Designing a minibinder for a thioredoxin-dependent peroxiredoxin

The target, a thioredoxin-dependent peroxiredoxin from Acetobacteraceae: MIDIGDKAPSFRLQASHGREVDSGKLSGRPYLLYFYPRADTPGCTTQACGIQESLPKFDELDLTVIGVSPDPVAKIDKFAEKFGLQFPLASDPDHALADQYGTWVEKTMYGKMSFGMERSSFLVDGQGIVRGVWRKVKPDAHAALVAEAAAAL

The starting binder, 93 residues long: GPDPQEFLDKLIQAFSPREKKLIAEVFVELGFANLPISDDDRRVLRRKYRELDGPNLEYAAEEIVDIILKRYFRDRRAMSRFIQEAIDIARRR

Modelled complex:
């Protein structure tokens, strides 16, 4: 399970706006990689809009933000268009990246057992080292927590 | 019991559209009967209840659950009992 001080896993994923997000091209700058369960749901929308509103502050901190969900890229594009989300939202449809971060988890609740992408966030510095880990993060608290941690890099 | 967002994420990930619809319908019915729901929220919840019969039913169901759990419960035990009761009722339909 990924923790502070670990080398962040490499990735190359298709993302919103016809982008490809490639961890190799992020070298030298910090980035936030956050995982959310599903595009265009109330909690995931709150979280993404909070990030969008904070982009000027993240730019001041030289922080790239990438959201990750198991949705197909077409659904992610519709989500980004609907809510004016300008940062990359990446597709992890086989949950391979989520598995490396330990964010594809099994839960049983009210008699329902399922696997799903747990709402989690990881701050990675310019040298590819994990500097912040938030598992089960609250959507409305997320952007502020990240800004504080990124400022301390 | 879980916090409200953990149940919402579970609802999103594990429950079918039909299950979401039935749970949300029961949430509104039990909420109106047993919770001190404001007049403004009653208007919103009635509108979303009607949307459960349309193409946006999943988003409407998730919004109903979000409003009720986050605005009308301070005690996780009480919230968990409400959720369990709503699921039990929905499963009998």

The site spans target residues P37 to T45, the strands and loops from K107 to R119, and K136 to P139. Binder helix 1 touches each of these stretches, while helix 4 meets target P42 and helix 5 meets target Y110. All structures and binding effects here are computed, and none has been measured. Each variant is made from the template, the best design so far, and compared with it.

1. Binder D9, in helix 1, rests against target P37 and forms a salt bridge with R119. What does D to S at position 9 do? Result: The variant is far less likely to bind, by the model, and cannot be placed reliably. Short, neutral serine probably cannot replace the charge pairing.

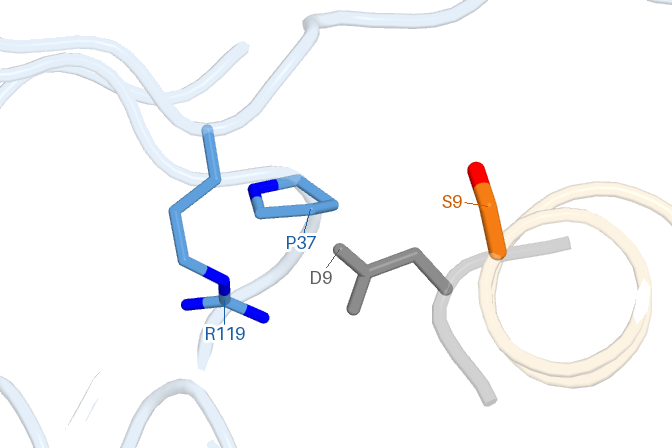
D to S at position 9, laid onto the template's pose, with the old side chain gray, the new one orange, and target P37 and R119 blue. Dashes in these pictures mark polar contacts in a single prediction; a bond that most other predictions lack is treated as absent in the text.

2. Binder F15, in the loop after helix 1, lies against target K112. What follows from F to Q at position 15? Result: The calculation strongly disfavors it. No dependable binding arrangement emerges, perhaps because an amide covers the lysine's hydrocarbon stem less well than a ring does.

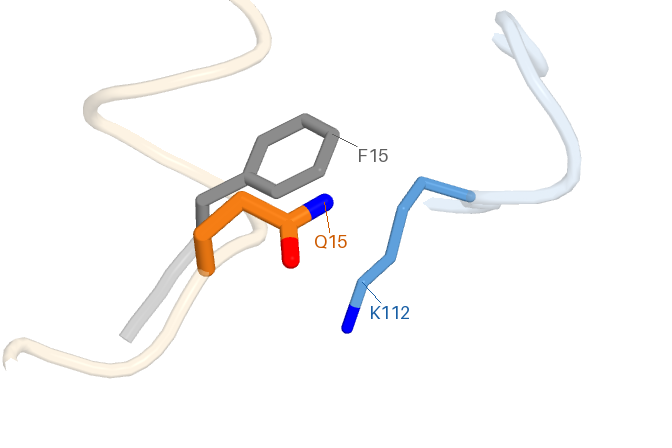
F to Q at position 15, overlaid on the template beside target K112.

3. Binder Q5, early in helix 1, touches target P139. How does Q to M at position 5 fare? Result: The predicted effect is strongly negative. The binder's placement becomes uncertain, and the original contact does not explain why.

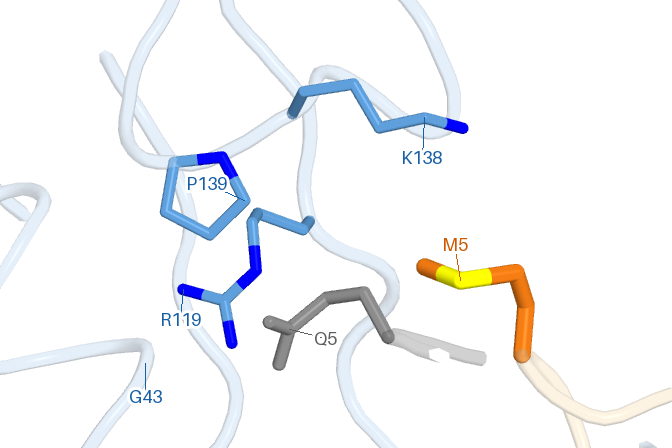
Q to M at position 5, overlaid on the template near target K138 and P139.

4. Binder Q13, in helix 1, contacts target P37 and G116 and hydrogen-bonds to the M117 backbone. What about Q to W at position 13? Result: The modelled interaction gets weaker. Tryptophan adds contacts with target K107, S114 and F115 but gives up the M117 bond, and binder K10 loses its bonds to the target backbone. The extra surface apparently does not repay these losses.

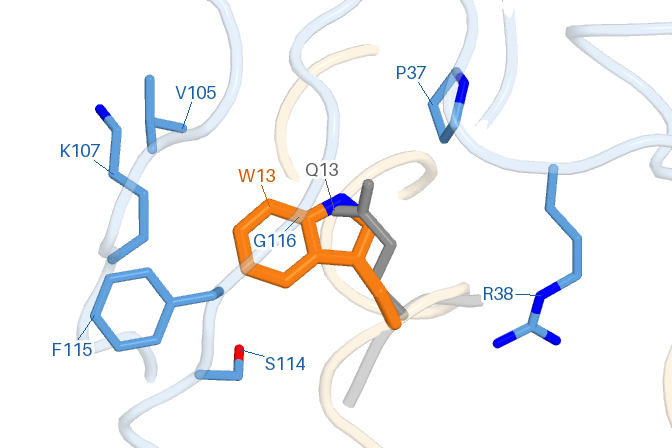
Q to W at position 13, among target P37, K107, S114, F115 and G116.

5. Binder I12, in helix 1, touches target R38 and T41, and its backbone hydrogen-bonds to R38. Binder Y59, in helix 4, covers target D40, T41 and P42. What happens with I to V at position 12 plus Y to R at position 59? Result: The pair is predicted to improve binding greatly, and this variant becomes the template. V12 still touches T41, while R59 forms a salt bridge with D40 and rests on P42, though near the positive target K82. Binder A14 now meets target K112, and binder K20 no longer crowds the like-charged target R38. Better charge matching may explain the gain, but neither mutation is tested alone.

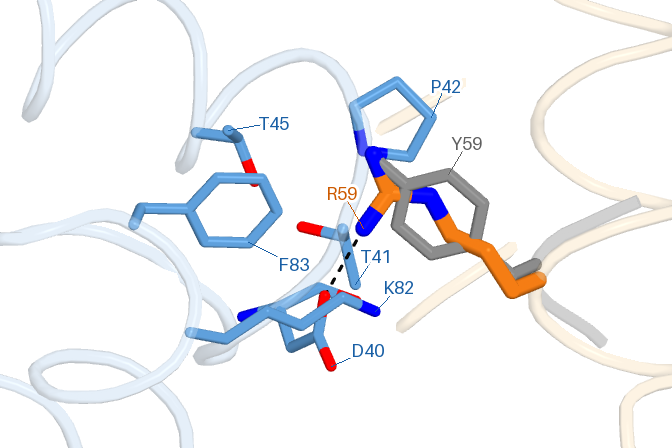
Y to R at position 59, with target D40, T41, P42 and K82.

6. Binder K10, in helix 1, lies on target M109 and K112 and hydrogen-bonds to S114 and the backbones of K107 and K112. Where does K to F at position 10 lead? Result: The modelled interaction gets stronger, and F10 joins the template. The ring gives up those bonds but spreads across target K107, M109, K112 and S114. Hydrogen bonds also appear from the binder's A14 backbone to target K112 and from binder R59 to target T45. The long target side chains likely offer a nonpolar bed for a flat ring.

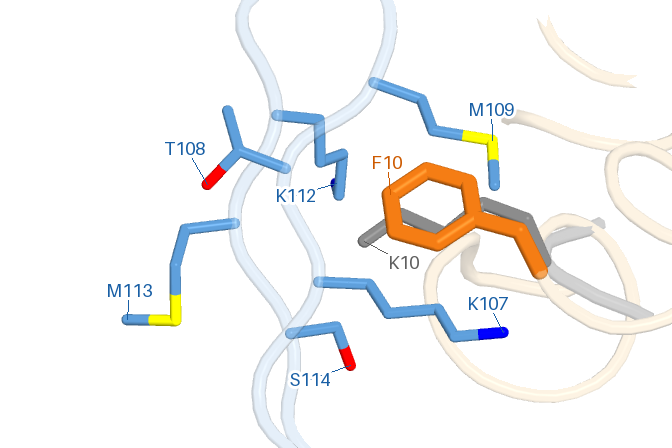
K to F at position 10, against target K107, M109, K112 and S114.

7. With binder F10 covering that strand surface, what does I in its place, F to I at position 10, bring? Result: Binding is predicted to be greatly impaired. Isoleucine reaches only target K107 and M109, and the new hydrogen bonds of binder A14 and R59 disappear. Hydrophobicity seems insufficient without the ring's reach and shape.

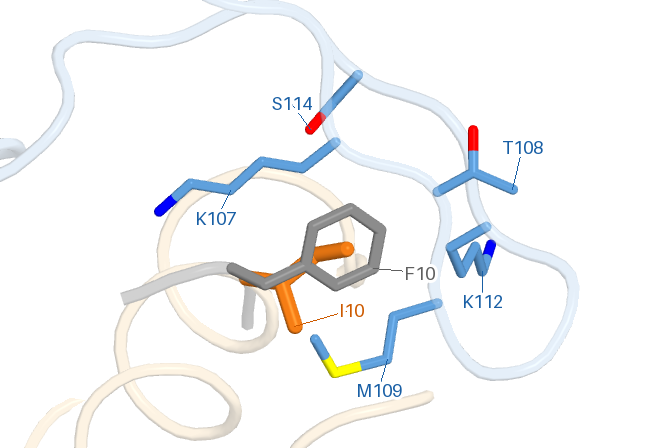
F to I at position 10, with target K107, M109, K112 and S114.

8. Binder R91, in helix 5, hydrogen-bonds to the backbone of target Y110. What is the effect of R to H at position 91? Result: The prediction is about the same, and the template keeps R91. Histidine makes no lasting target contact, while binder R59 gains packing against target D40. The lost bond may matter little.

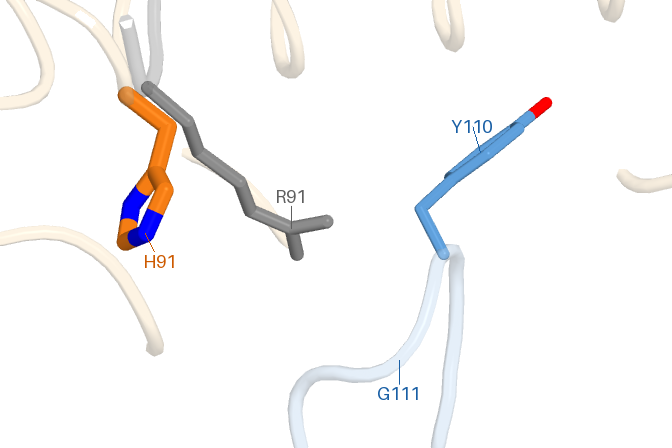
R to H at position 91, near target Y110 and G111.

9. Binder A14 ends helix 1, its backbone hydrogen-bonded to target K112. How does the model judge A to Y at position 14? Result: It is disfavored by the calculation. Tyrosine lies along target S114, F115 and G116 and bonds to the G116 backbone, but the K112 bond is gone. Its bulk may shift the end of the helix.

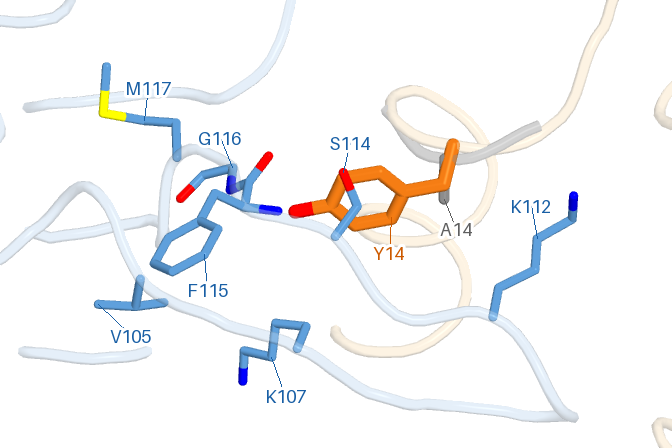
A to Y at position 14, beside target K112, S114, F115 and G116.

10. Binder Q5 touches target P139, and binder F10 spans target K107, M109, K112 and S114. What comes of Q to A at position 5 with F to H at position 10? Result: By the model, this variant is much less likely to bind. A5 only grazes P139. H10 touches M109 and K112 and hydrogen-bonds to their backbones and to S114, but leaves K107, and binder A14 and R59 lose their hydrogen bonds. Reduced packing at either position could be responsible.

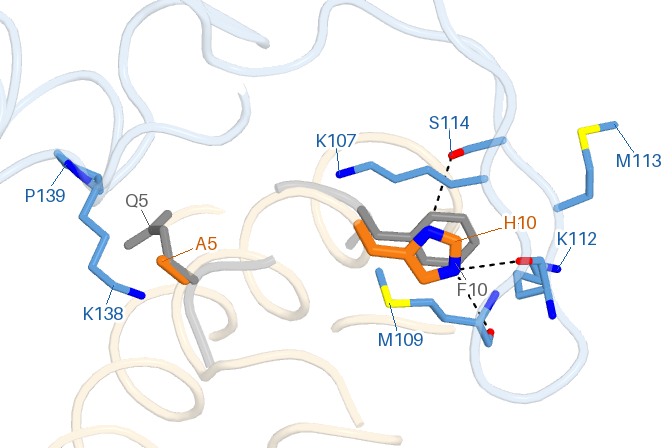
F to H at position 10 and Q to A at position 5, with target M109, K112, S114 and P139.

11. Back at binder R91 and its bond to the target Y110 backbone, what does R to Q at position 91 do? Result: The predicted effect is roughly neutral, so the template stands. Glutamine finds no stable partner, while the binder's Q13 backbone gains a hydrogen bond to target S114. Again the arginine looks dispensable.

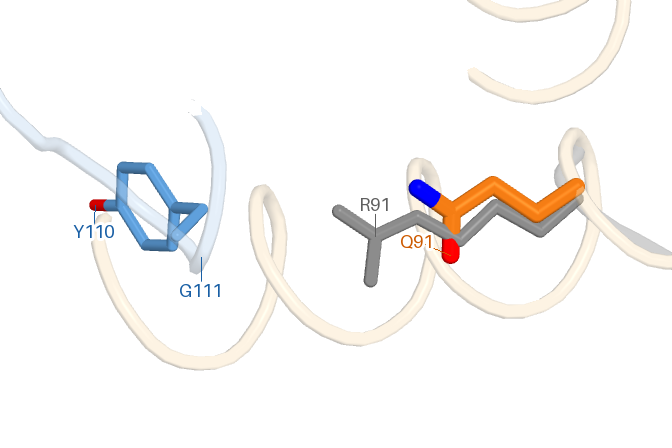
R to Q at position 91, near target Y110 and G111.

12. Binder A14 holds target K112 through a backbone hydrogen bond. What if the mutation is A to D at position 14? Result: The modelled interaction weakens. Aspartate keeps that bond and adds packing and a hydrogen bond with target S114, so the contacts do not explain the decline. As with tyrosine, a side chain larger than alanine may fit poorly.

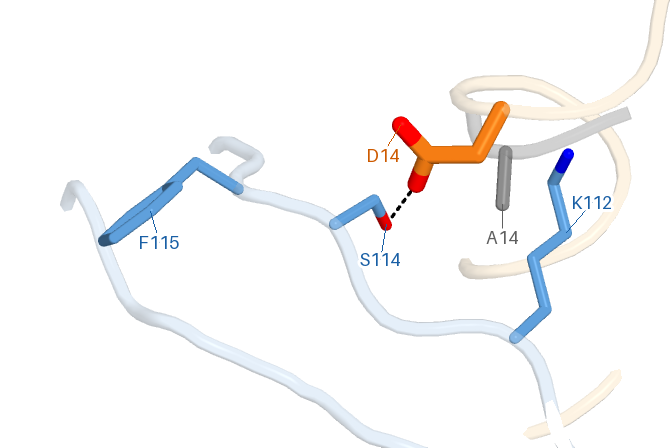
A to D at position 14, beside target K112, S114 and F115.

13. Binder F10 covers the target strands, while binder E63, in helix 4, just brushes target P42. How do F to P at position 10 and E to N at position 63 fare together? Result: The calculation heavily disfavors them. P10 touches only target M109, and N63 stays marginal. The salt bridges from binder D3 and E6 to target K138 and K136 break. Proline plausibly distorts helix 1, although its effect cannot be separated from that of N63.

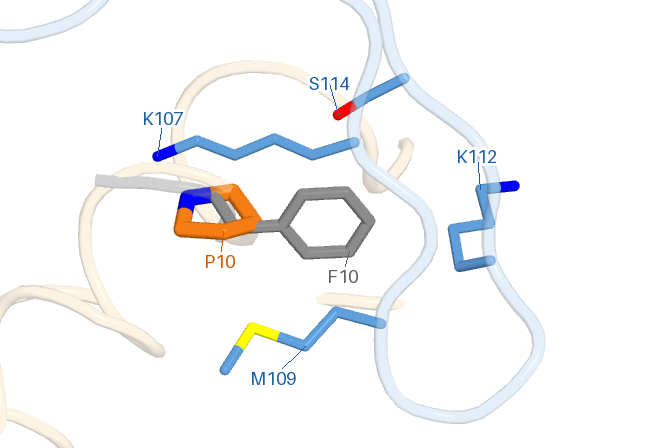
F to P at position 10, with target K107, M109, K112 and S114.

14. Given the binder ring's contacts with target K107, M109, K112 and S114, what about F to N at position 10? Result: The predicted effect is large and negative. Asparagine meets only M109, and binder S80 loses a hydrogen bond to target Y110. A short polar side chain probably leaves too much of the strands uncovered.

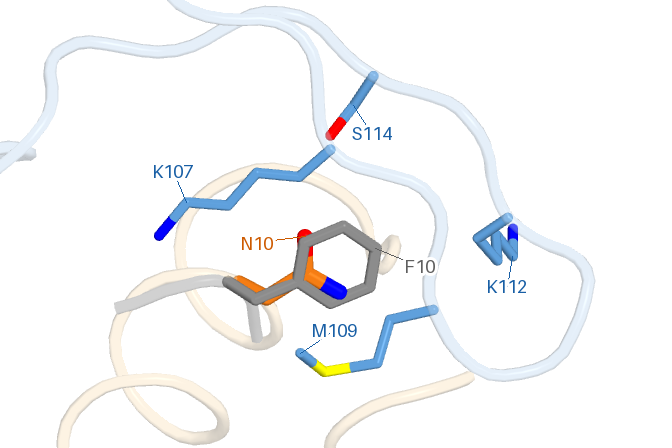
F to N at position 10, facing target K107, M109, K112 and S114.

15. Binder I83, in helix 5, leans on target Y110. What follows from I to V at position 83? Result: Predicted binding is essentially unchanged, and the template retains I83. Valine still reaches Y110, suggesting that the extra carbon contributes little.

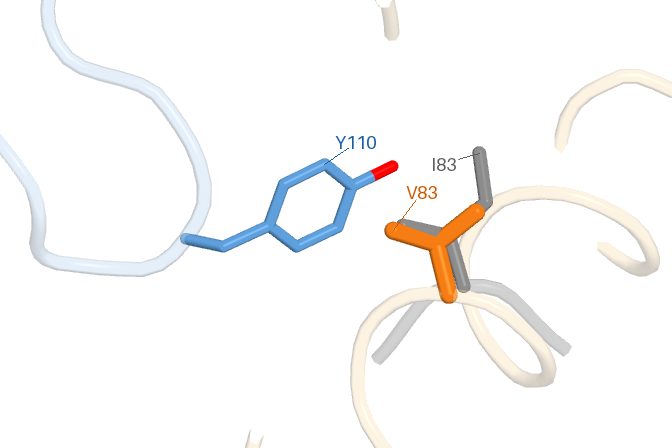
I to V at position 83, against target Y110.

The best design is variant 6, which carries V12, F10 and R59 and is far more likely to bind than the start, by the model: GPDPQEFLDFLVQAFSPREKKLIAEVFVELGFANLPISDDDRRVLRRKYRELDGPNLERAAEEIVDIILKRYFRDRRAMSRFIQEAIDIARRR

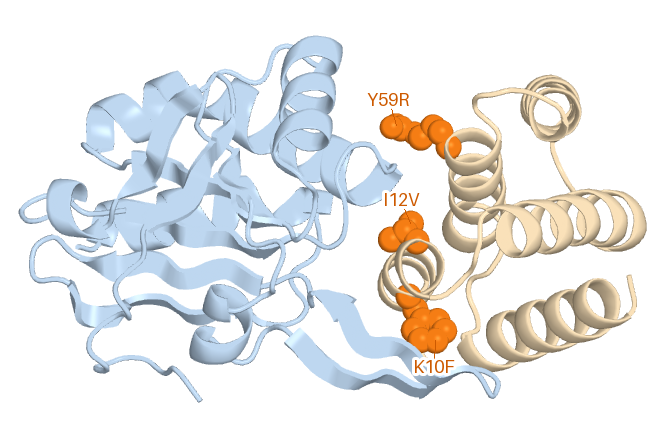
The final complex, with the target pale blue, the binder pale orange, and side chains that differ from the start as orange spheres.

What does this target want from a binder? The predictions favor an interface carried by helix 1, with phenylalanine at position 10 across the target strands, acidic D9 against target R119, glutamines at positions 5 and 13, and a small alanine at 14, followed by aromatic F15 on target K112. They also favor the smaller V12 together with positive R59 beside target D40. Helix 5, around target Y110, is more tolerant of the changes tried at positions 83 and 91. The calculations argue against shorter side chains at position 10, larger ones at 13 or 14, and giving up the charge at 9 or the ring at 15.